Scientist: The target is signal recognition particle from Hyphomicrobiales, possibly just one domain of it.

Target sequence: MADTNYDLAESLGNLIAAEEFCDLSYNQDAIASFIEQKVPADDLEFVNSLDTDILYASDQLSEMSGSRKTAFCTQIKRTAKHYGFSK

Starting binder: MKNVFKALKALDEIKEMVKEGKSTSEIIEKAEKTVEGLKEKGEKLLASFVAALRHRLRKLKAEFGGIKTEKDRKIVVKIIDLQKERIKETYLN

The two are predicted to dock like this:
């Protein structure tokens, strides 16, 4: 199955972009395991889509500040824990 | 690696279309034709870099009405440059 899961790439890209933005530190092995489980090895477009999504999300986040950033990063902490990328 | 340079040229052409203010539909169509042309030549991996751009453009059009502002043009150009760098890293080190 070679169809690319763009929704997953976007969701993961948003979460990865938020790591640096929110001063978090994800478990890299957990991220790798997640990708290995969810993304077929022969789906070469997923990583390129993920790269694009990370860049896009990082650009959008750079405009966020103040209480909006605080609320956002509070939710990111919960999401990252839910997916096992942090403790 | 004639197809690699064709892909890089196509990405440069898409970038110029963005800077010139071509419609988002025209830009998506160019990206789509590039993807399909590369796939027809057996270049699945190479096509995937352009396909990633095509998908982001489609998403911008669907969610935000396309490339509308100078900010939009700048981020699309950054995405194009990212794909060009990934192609160079993959094929031209």
């Amino acid at each position: 199955m070679a169809d690319t899961n763009y929704d997953l790439a976007e969701s993961l890209g948003n979460l990865i972009a938020a790591e640096e933005f929110c001063d978090l530190s994800y478990n890299q092995d957990a991220i790798a395991s997640f990708i290995e489980q969810k993304v077929p090895a022969d789906d070469l477009e997923f990583v390129n889509s993920l790269d694009t999504d990370i860049l896009y999300a990082s650009d959008q986040l750079s405009e966020m500040s103040g209480s909006r950033k605080t609320a956002f990063c509070t939710q990111i902490k919960r999401t990252a824990k839910h997916y096992g990328f942090s403790k | 690696m004639k197809n690699v340079f064709k892909a890089l040229k196509a990405l440069d052409e898409i970038k110029e279309m963005v800077k010139e203010g071509k419609s988002t539909s025209e830009i998506i169509e160019k990206a789509e034709k590039t993807v399909e042309g590369l796939k027809e030549k057996g270049e699945k991996l190479l096509a995937s870099f352009v396909a990633a751009l095509r998908h982001r453009l489609r998403k911008l059009k669907a969610e935000f009405g396309g490339i509308k502002t100078e900010k939009d043009r700048k981020i699309v150009v950054k995405i194009i440059d990212l794909q060009k760098e990934r192609i160079k890293e993959t094929y031209l080190n």

Colleague: All structures and binding effects here are computed, and only experiments could confirm them.

Scientist: What does replacing binder Ala51 with Leu do?

Colleague: The design is predicted to bind more weakly. Leu rests against target Glu45 as Ala did, while binder Ala52 loses contact with target Ser49. A bulky hydrophobic group probably gains little beside that acid, so Ala stays.

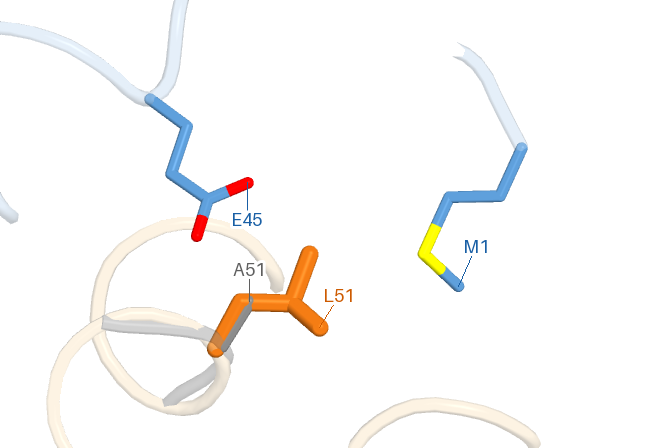
Binder Ala51 to Leu near target Met1 and Glu45, with the old side chain gray, the new one orange and target residues blue. These views use one predicted model apiece and draw its polar contacts as dashes; the discussion ignores those that don't recur across predictions.

Scientist: And Leu60 to Tyr, further along the binder's third helix?

Colleague: Predicted binding is essentially unchanged. Either side chain lies against target Tyr56, so the ring finds no new partner, and binder Lys59 stops packing against target Glu10. The baseline, meaning the best design so far, keeps Leu.

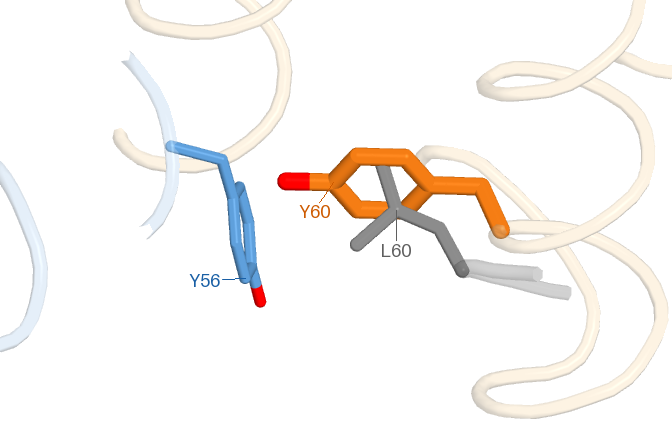
Binder Leu60 to Tyr, with target Tyr56.

Scientist: What about Arg86 to Gln, in the fourth helix?

Colleague: Predicted affinity is lower. Arg forms a salt bridge with target Asp51, whereas neutral Gln offers only a hydrogen bond. The charge seems to matter, and Arg remains.

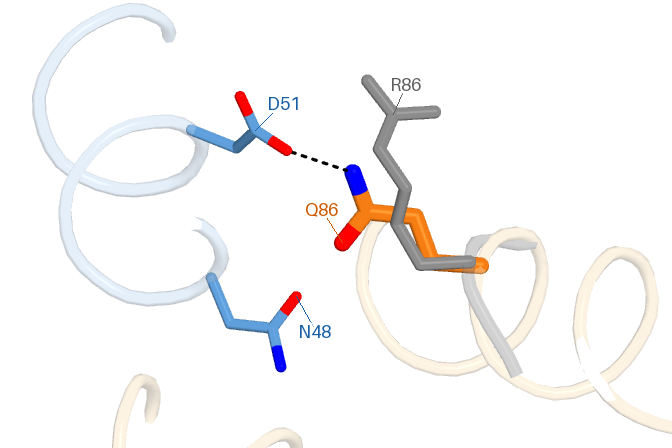
Binder Arg86 to Gln, with target Asn48 and Asp51.

Scientist: Suppose we combine Lys44 to Glu, Arg56 to Tyr and Lys59 to Arg.

Colleague: Predicted affinity is about the same, so none is adopted. Glu44 only grazes target Leu44. The binder's new Tyr56 still packs against target Thr52 and Tyr56 but gives up the salt bridge to target Asp53. Arg59 now pairs with that acid as well as target Glu10, which may compensate.

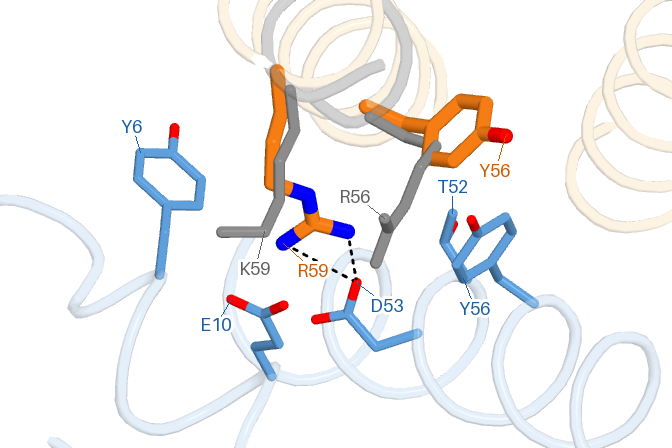
Binder Arg56 to Tyr and Lys59 to Arg, with target Tyr6, Glu10, Thr52, Asp53 and Tyr56.

Scientist: How do His55 to Arg, Arg56 to Leu and Lys71 to Glu fare together?

Colleague: The predicted effect is strongly negative, and the baseline stands. Arg55 adds a hydrogen bond to the target's Tyr6 backbone and a salt bridge to its Asp53. But Leu56 loses target Thr52 and Asp53, and Glu71 loses Lys71's links to target Gln60 and Glu63. Those losses may outweigh the gains, though no single replacement can be blamed.

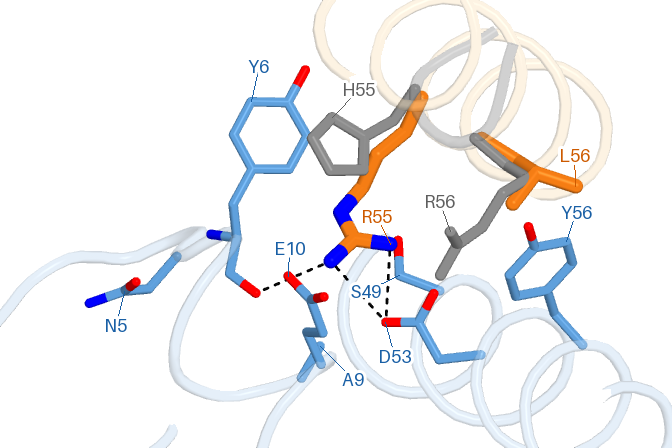
Binder His55 to Arg and Arg56 to Leu, with target residues including Tyr6, Ser49, Asp53 and Tyr56.

Scientist: What happens with Lys59 to Gly alone?

Colleague: Predicted affinity decreases sharply, so Lys stays. It packs against target Glu10 and forms a salt bridge with it, while Gly makes no lasting contact. The lost charge pair is a likely cause, and Gly may also loosen the third helix.

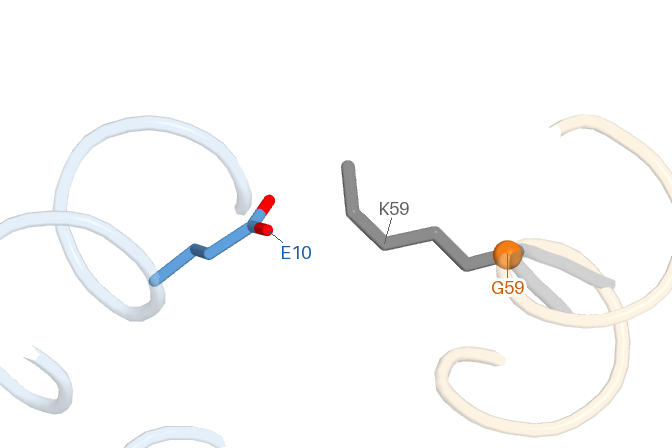
Binder Lys59 to Gly, with target Glu10.

Scientist: And Phe49 to Tyr?

Colleague: It makes no appreciable difference to predicted binding. Both rings sit against target Asn48, and the added hydroxyl picks up no hydrogen bond to the target. The baseline keeps Phe.

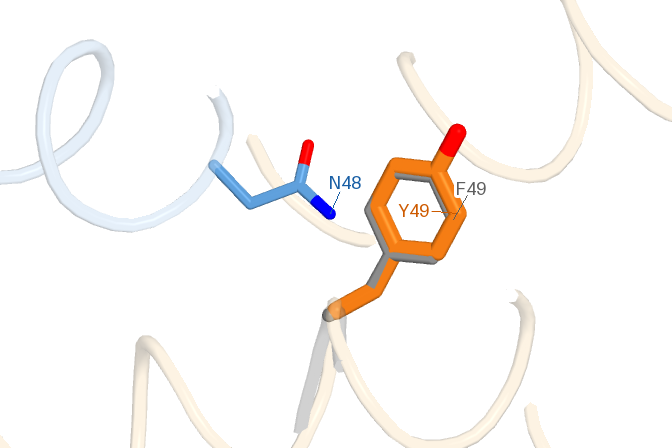
Binder Phe49 to Tyr, with target Asn48.

Scientist: What does Gln83 to Arg do in the fourth helix?

Colleague: That design is predicted to bind more tightly and becomes the baseline. Gln hydrogen-bonds to target Thr52. Arg keeps that bond, packs against and hydrogen-bonds to target Asn48, and forms a salt bridge with target Asp51. Its long reach and charged, hydrogen-donating tip appear well matched to this polar, acidic patch.

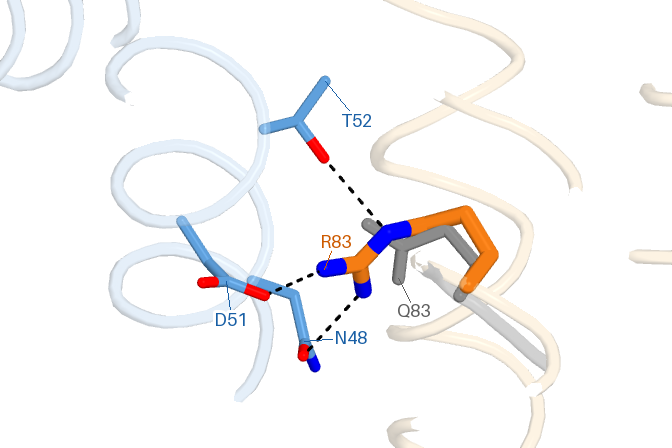
Binder Gln83 to Arg, with target Asn48, Asp51 and Thr52.

Scientist: From there, what about Ala52 to His, Arg56 to Leu and Ile75 to Tyr?

Colleague: Predicted binding is greatly reduced, and the set is dropped. The variant has no reliable modelled placement on the target, so its contacts cannot explain the result. In the baseline, Ala52 sits against target Asn48, Arg56 engages target Thr52, Asp53 and Tyr56, and Ile75 touches target Tyr56 and Asp59. Larger rings might crowd the interface, but that is a guess.

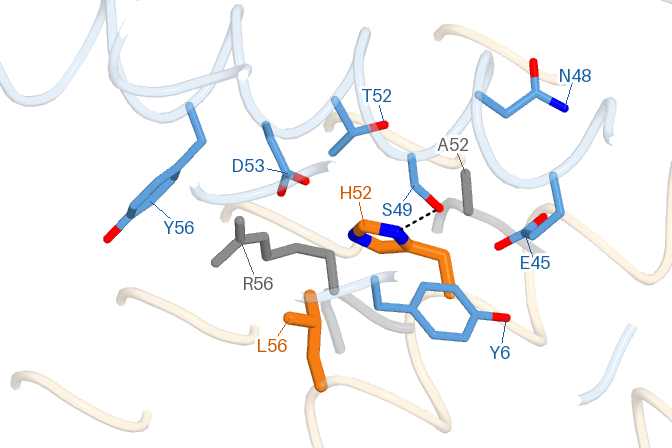
Binder Ala52 to His and Arg56 to Leu, with target residues including Asn48, Thr52, Asp53 and Tyr56.

Scientist: How about Lys44 to Leu, Phe49 to His and Arg56 to Phe?

Colleague: Predicted affinity increases, and all three enter the baseline. Binder position 44 still only brushes target Leu44, and His49 takes over the packing against target Asn48. Phe56 lies against target Thr52 and Tyr56, and although Arg's salt bridge to target Asp53 goes, binder Lys59 picks it up. An aromatic ring may suit that surface while Lys covers the charge, but the credit belongs to the group.

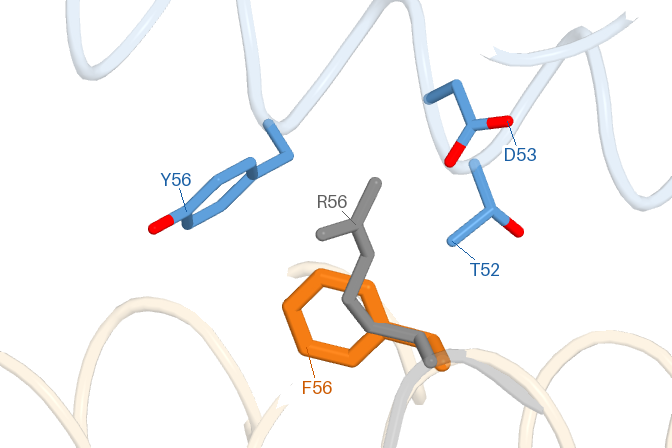
Binder Arg56 to Phe, with target Thr52, Asp53 and Tyr56.

Scientist: Take Phe56 to Arg, Ile75 to Val and Arg83 to Tyr. What follows?

Colleague: Predicted affinity is far lower, so none carries forward. The replacements alter the residues facing target Tyr56 and the polar network around target Asn48. With no trustworthy bound arrangement for this variant, I cannot say which contacts survive.

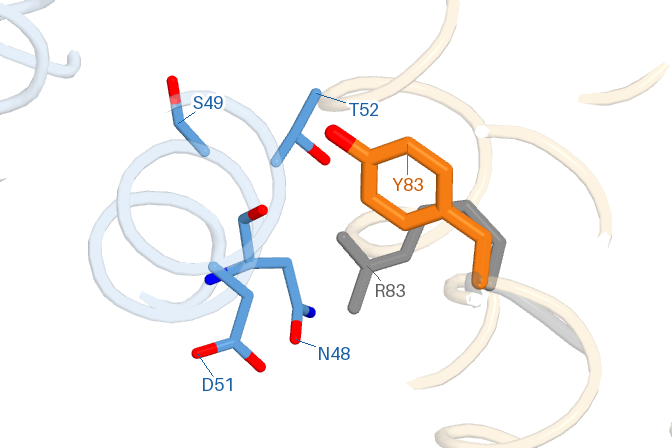
Binder Arg83 to Tyr, with the variant laid onto the earlier design's pose, near target Asn48, Ser49, Asp51 and Thr52.

Scientist: And Arg83 to Tyr by itself?

Colleague: That variant is predicted to bind much more weakly. Tyr still packs against target Asn48 and hydrogen-bonds to its backbone and to target Thr52. Missing are the bond to the Asn48 side chain and the salt bridge to target Asp51. Gln lacks those too, which suggests they are central to Arg's advantage. Arg stays.

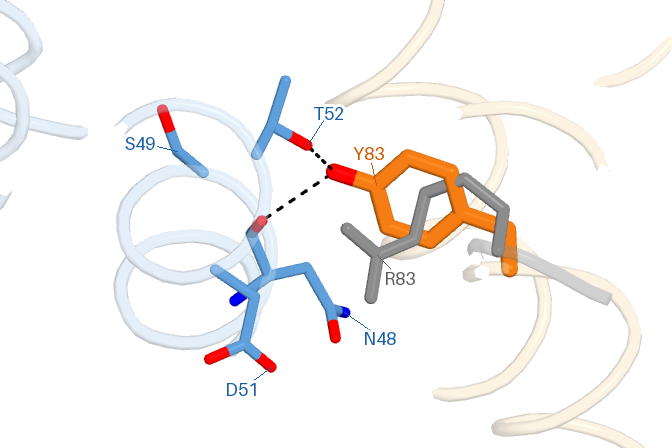
Binder Arg83 to Tyr, with target Asn48, Ser49, Asp51 and Thr52.

Scientist: What comes of Leu45 to Ala, His49 to Gly and Lys71 to Glu?

Colleague: The predicted effect is negative, and the baseline holds. The shortened residues at 45 and 49 hardly reach target Leu44 and Asn48, respectively. Glu71 puts a negative charge beside target Glu63, where Lys made a salt bridge, and binder Arg83 loses its pairing with target Asp51. Both poorer packing and repulsion could contribute.

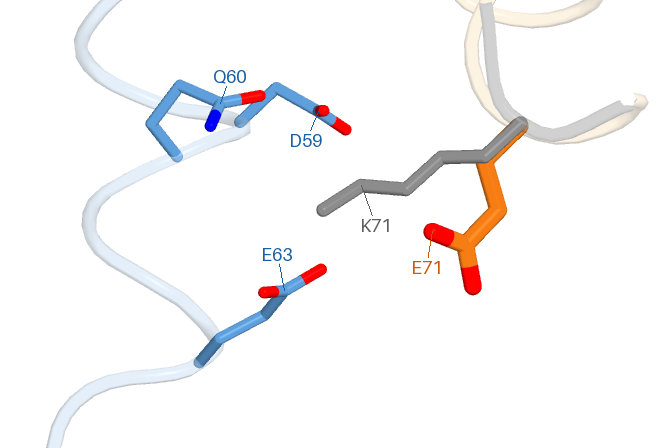
Binder Lys71 to Glu, with target Asp59, Gln60 and Glu63.

Scientist: What if the round combines His55 to Asn, Lys59 to Ile and Arg86 to Gln?

Colleague: Predicted binding is reduced by a wide margin, so these are left out. Asn55 stays against target Tyr6 and adds hydrogen bonds to target Glu45 and Ser49. Ile59 packs against target Tyr6 and Glu10 but cannot form Lys's salt bridges, and Gln86 lets go of target Asp51. New salt bridges elsewhere, to target Glu45, apparently fail to make up the loss, consistent with the earlier single replacements at 59 and 86.

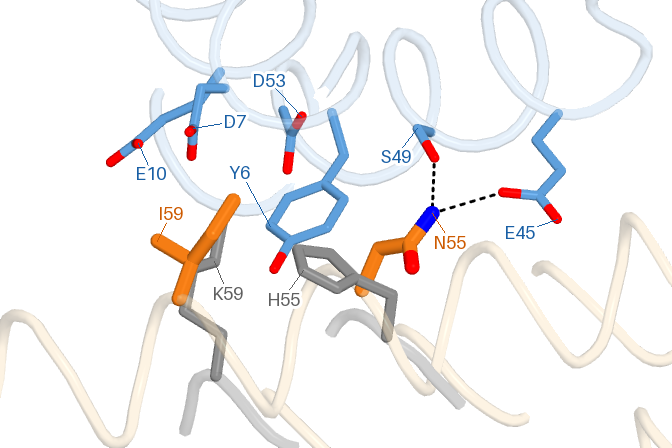
Binder His55 to Asn and Lys59 to Ile, with target residues including Tyr6, Glu10, Glu45, Ser49 and Asp53.

Scientist: And His55 to Leu, Lys59 to Arg and Arg86 to His?

Colleague: Predicted affinity drops steeply, leaving the baseline in place. Arg59 preserves the salt bridges to target Glu10 and Asp53. However, Leu55 loses target Tyr6, and His86 touches target Asp51 without a salt bridge. Binder Leu45 also loses target Leu44. I suspect the replacements at 55 and 86, though this round does not separate them.

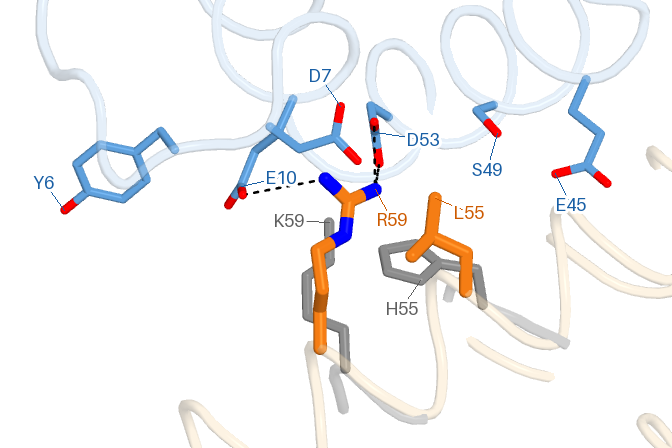
Binder Lys59 to Arg and His55 to Leu, with target residues including Tyr6, Glu10, Ser49 and Asp53.

Scientist: What about Gly37 to Glu, Ala51 to Lys and Phe56 to Tyr?

Colleague: Together they are predicted to bind more weakly and are not kept. Position 37, in the second helix, has no lasting target contact either way. Lys51 gains a salt bridge to target Glu45, but the binder's Tyr56 loses target Thr52. Binder Ala52 also loses target Ser49, as it does with Leu at 51, so a large residue there may disturb the fit.

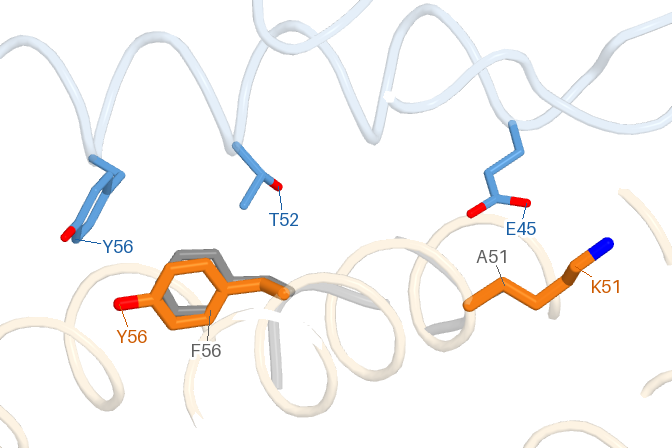
Binder Phe56 to Tyr and Ala51 to Lys, with target Glu45, Thr52 and Tyr56.

Scientist: How do Ser48 to Pro, Lys71 to Ile and Arg83 to Leu turn out?

Colleague: Predicted affinity is much lower, and none is retained. Pro48 keeps the packing against target Leu44 and Glu45 but loses Ser's hydrogen bonds to the target's Leu44 backbone and Asn48. It may also distort the helix. Ile71 leaves target Glu63, and Leu83 merely rests on target Thr52. Stripping out so much polar pairing probably accounts for the decline.

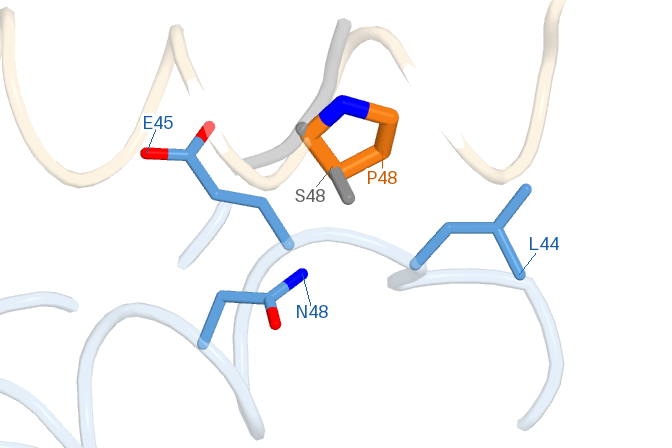
Binder Ser48 to Pro, with target Leu44, Glu45 and Asn48.

Scientist: And Lys78 to Arg?

Colleague: Predicted binding is effectively unchanged, so Lys stays. Both form a salt bridge with target Asp59, and Arg's added contact with target Leu55 brings no evident benefit.

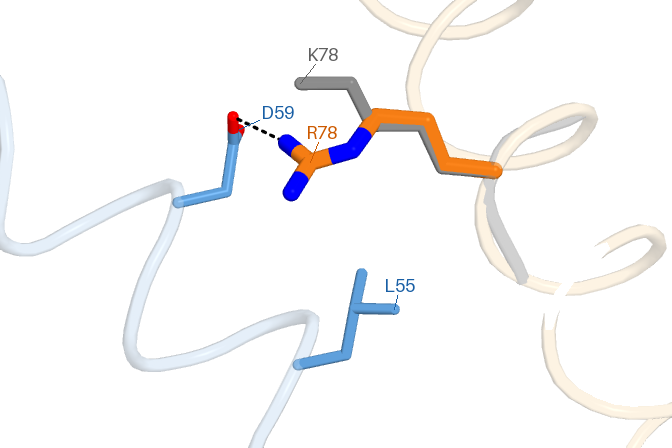
Binder Lys78 to Arg, with target Leu55 and Asp59.

Scientist: Which design is best overall?

Colleague: The one carrying Lys44 to Leu, Phe49 to His, Arg56 to Phe and Gln83 to Arg. It is predicted to bind far more tightly than the start, with a confidently modelled interface.

Final binder: MKNVFKALKALDEIKEMVKEGKSTSEIIEKAEKTVEGLKEKGELLLASHVAALRHFLRKLKAEFGGIKTEKDRKIVVKIIDLRKERIKETYLN

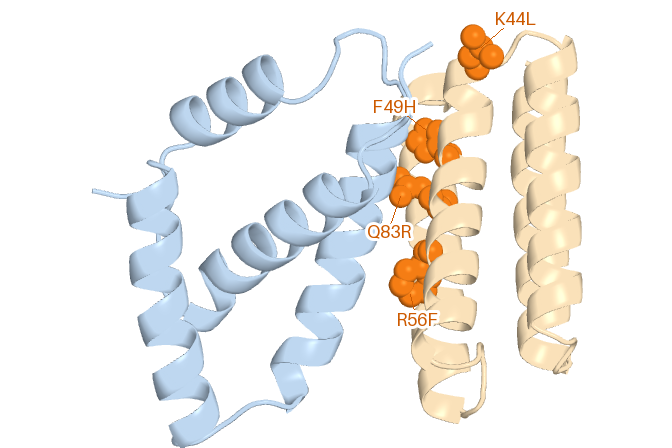
The final complex, with the target pale blue, the binder pale orange and side chains that differ from the start as orange spheres.

Scientist: So what does this target want from a binder?

Colleague: The predictions favor positive charges on the third and fourth helices, facing the target's acids. Single replacements support Arg83 at target Asn48, Asp51 and Thr52, Arg86 at target Asp51, and Lys59, which pairs with target Glu10 and Asp53. Lys or Arg serves at 78, opposite target Asp59. Lys71, opposite target Glu63, is supported only by combined replacements.

Around those charges, the favored design packs Phe56 against target Thr52 and Tyr56, His55 against target Tyr6, Leu45 against target Leu44 and a ring at 49 against target Asn48. It keeps Ser48 for hydrogen bonding and small residues at 51 and 52, though much of this packing is not tested in isolation. The predictions argue against removing the charge at 59, 83 or 86, adding bulk at 51 and, less directly, placing an acid at 71.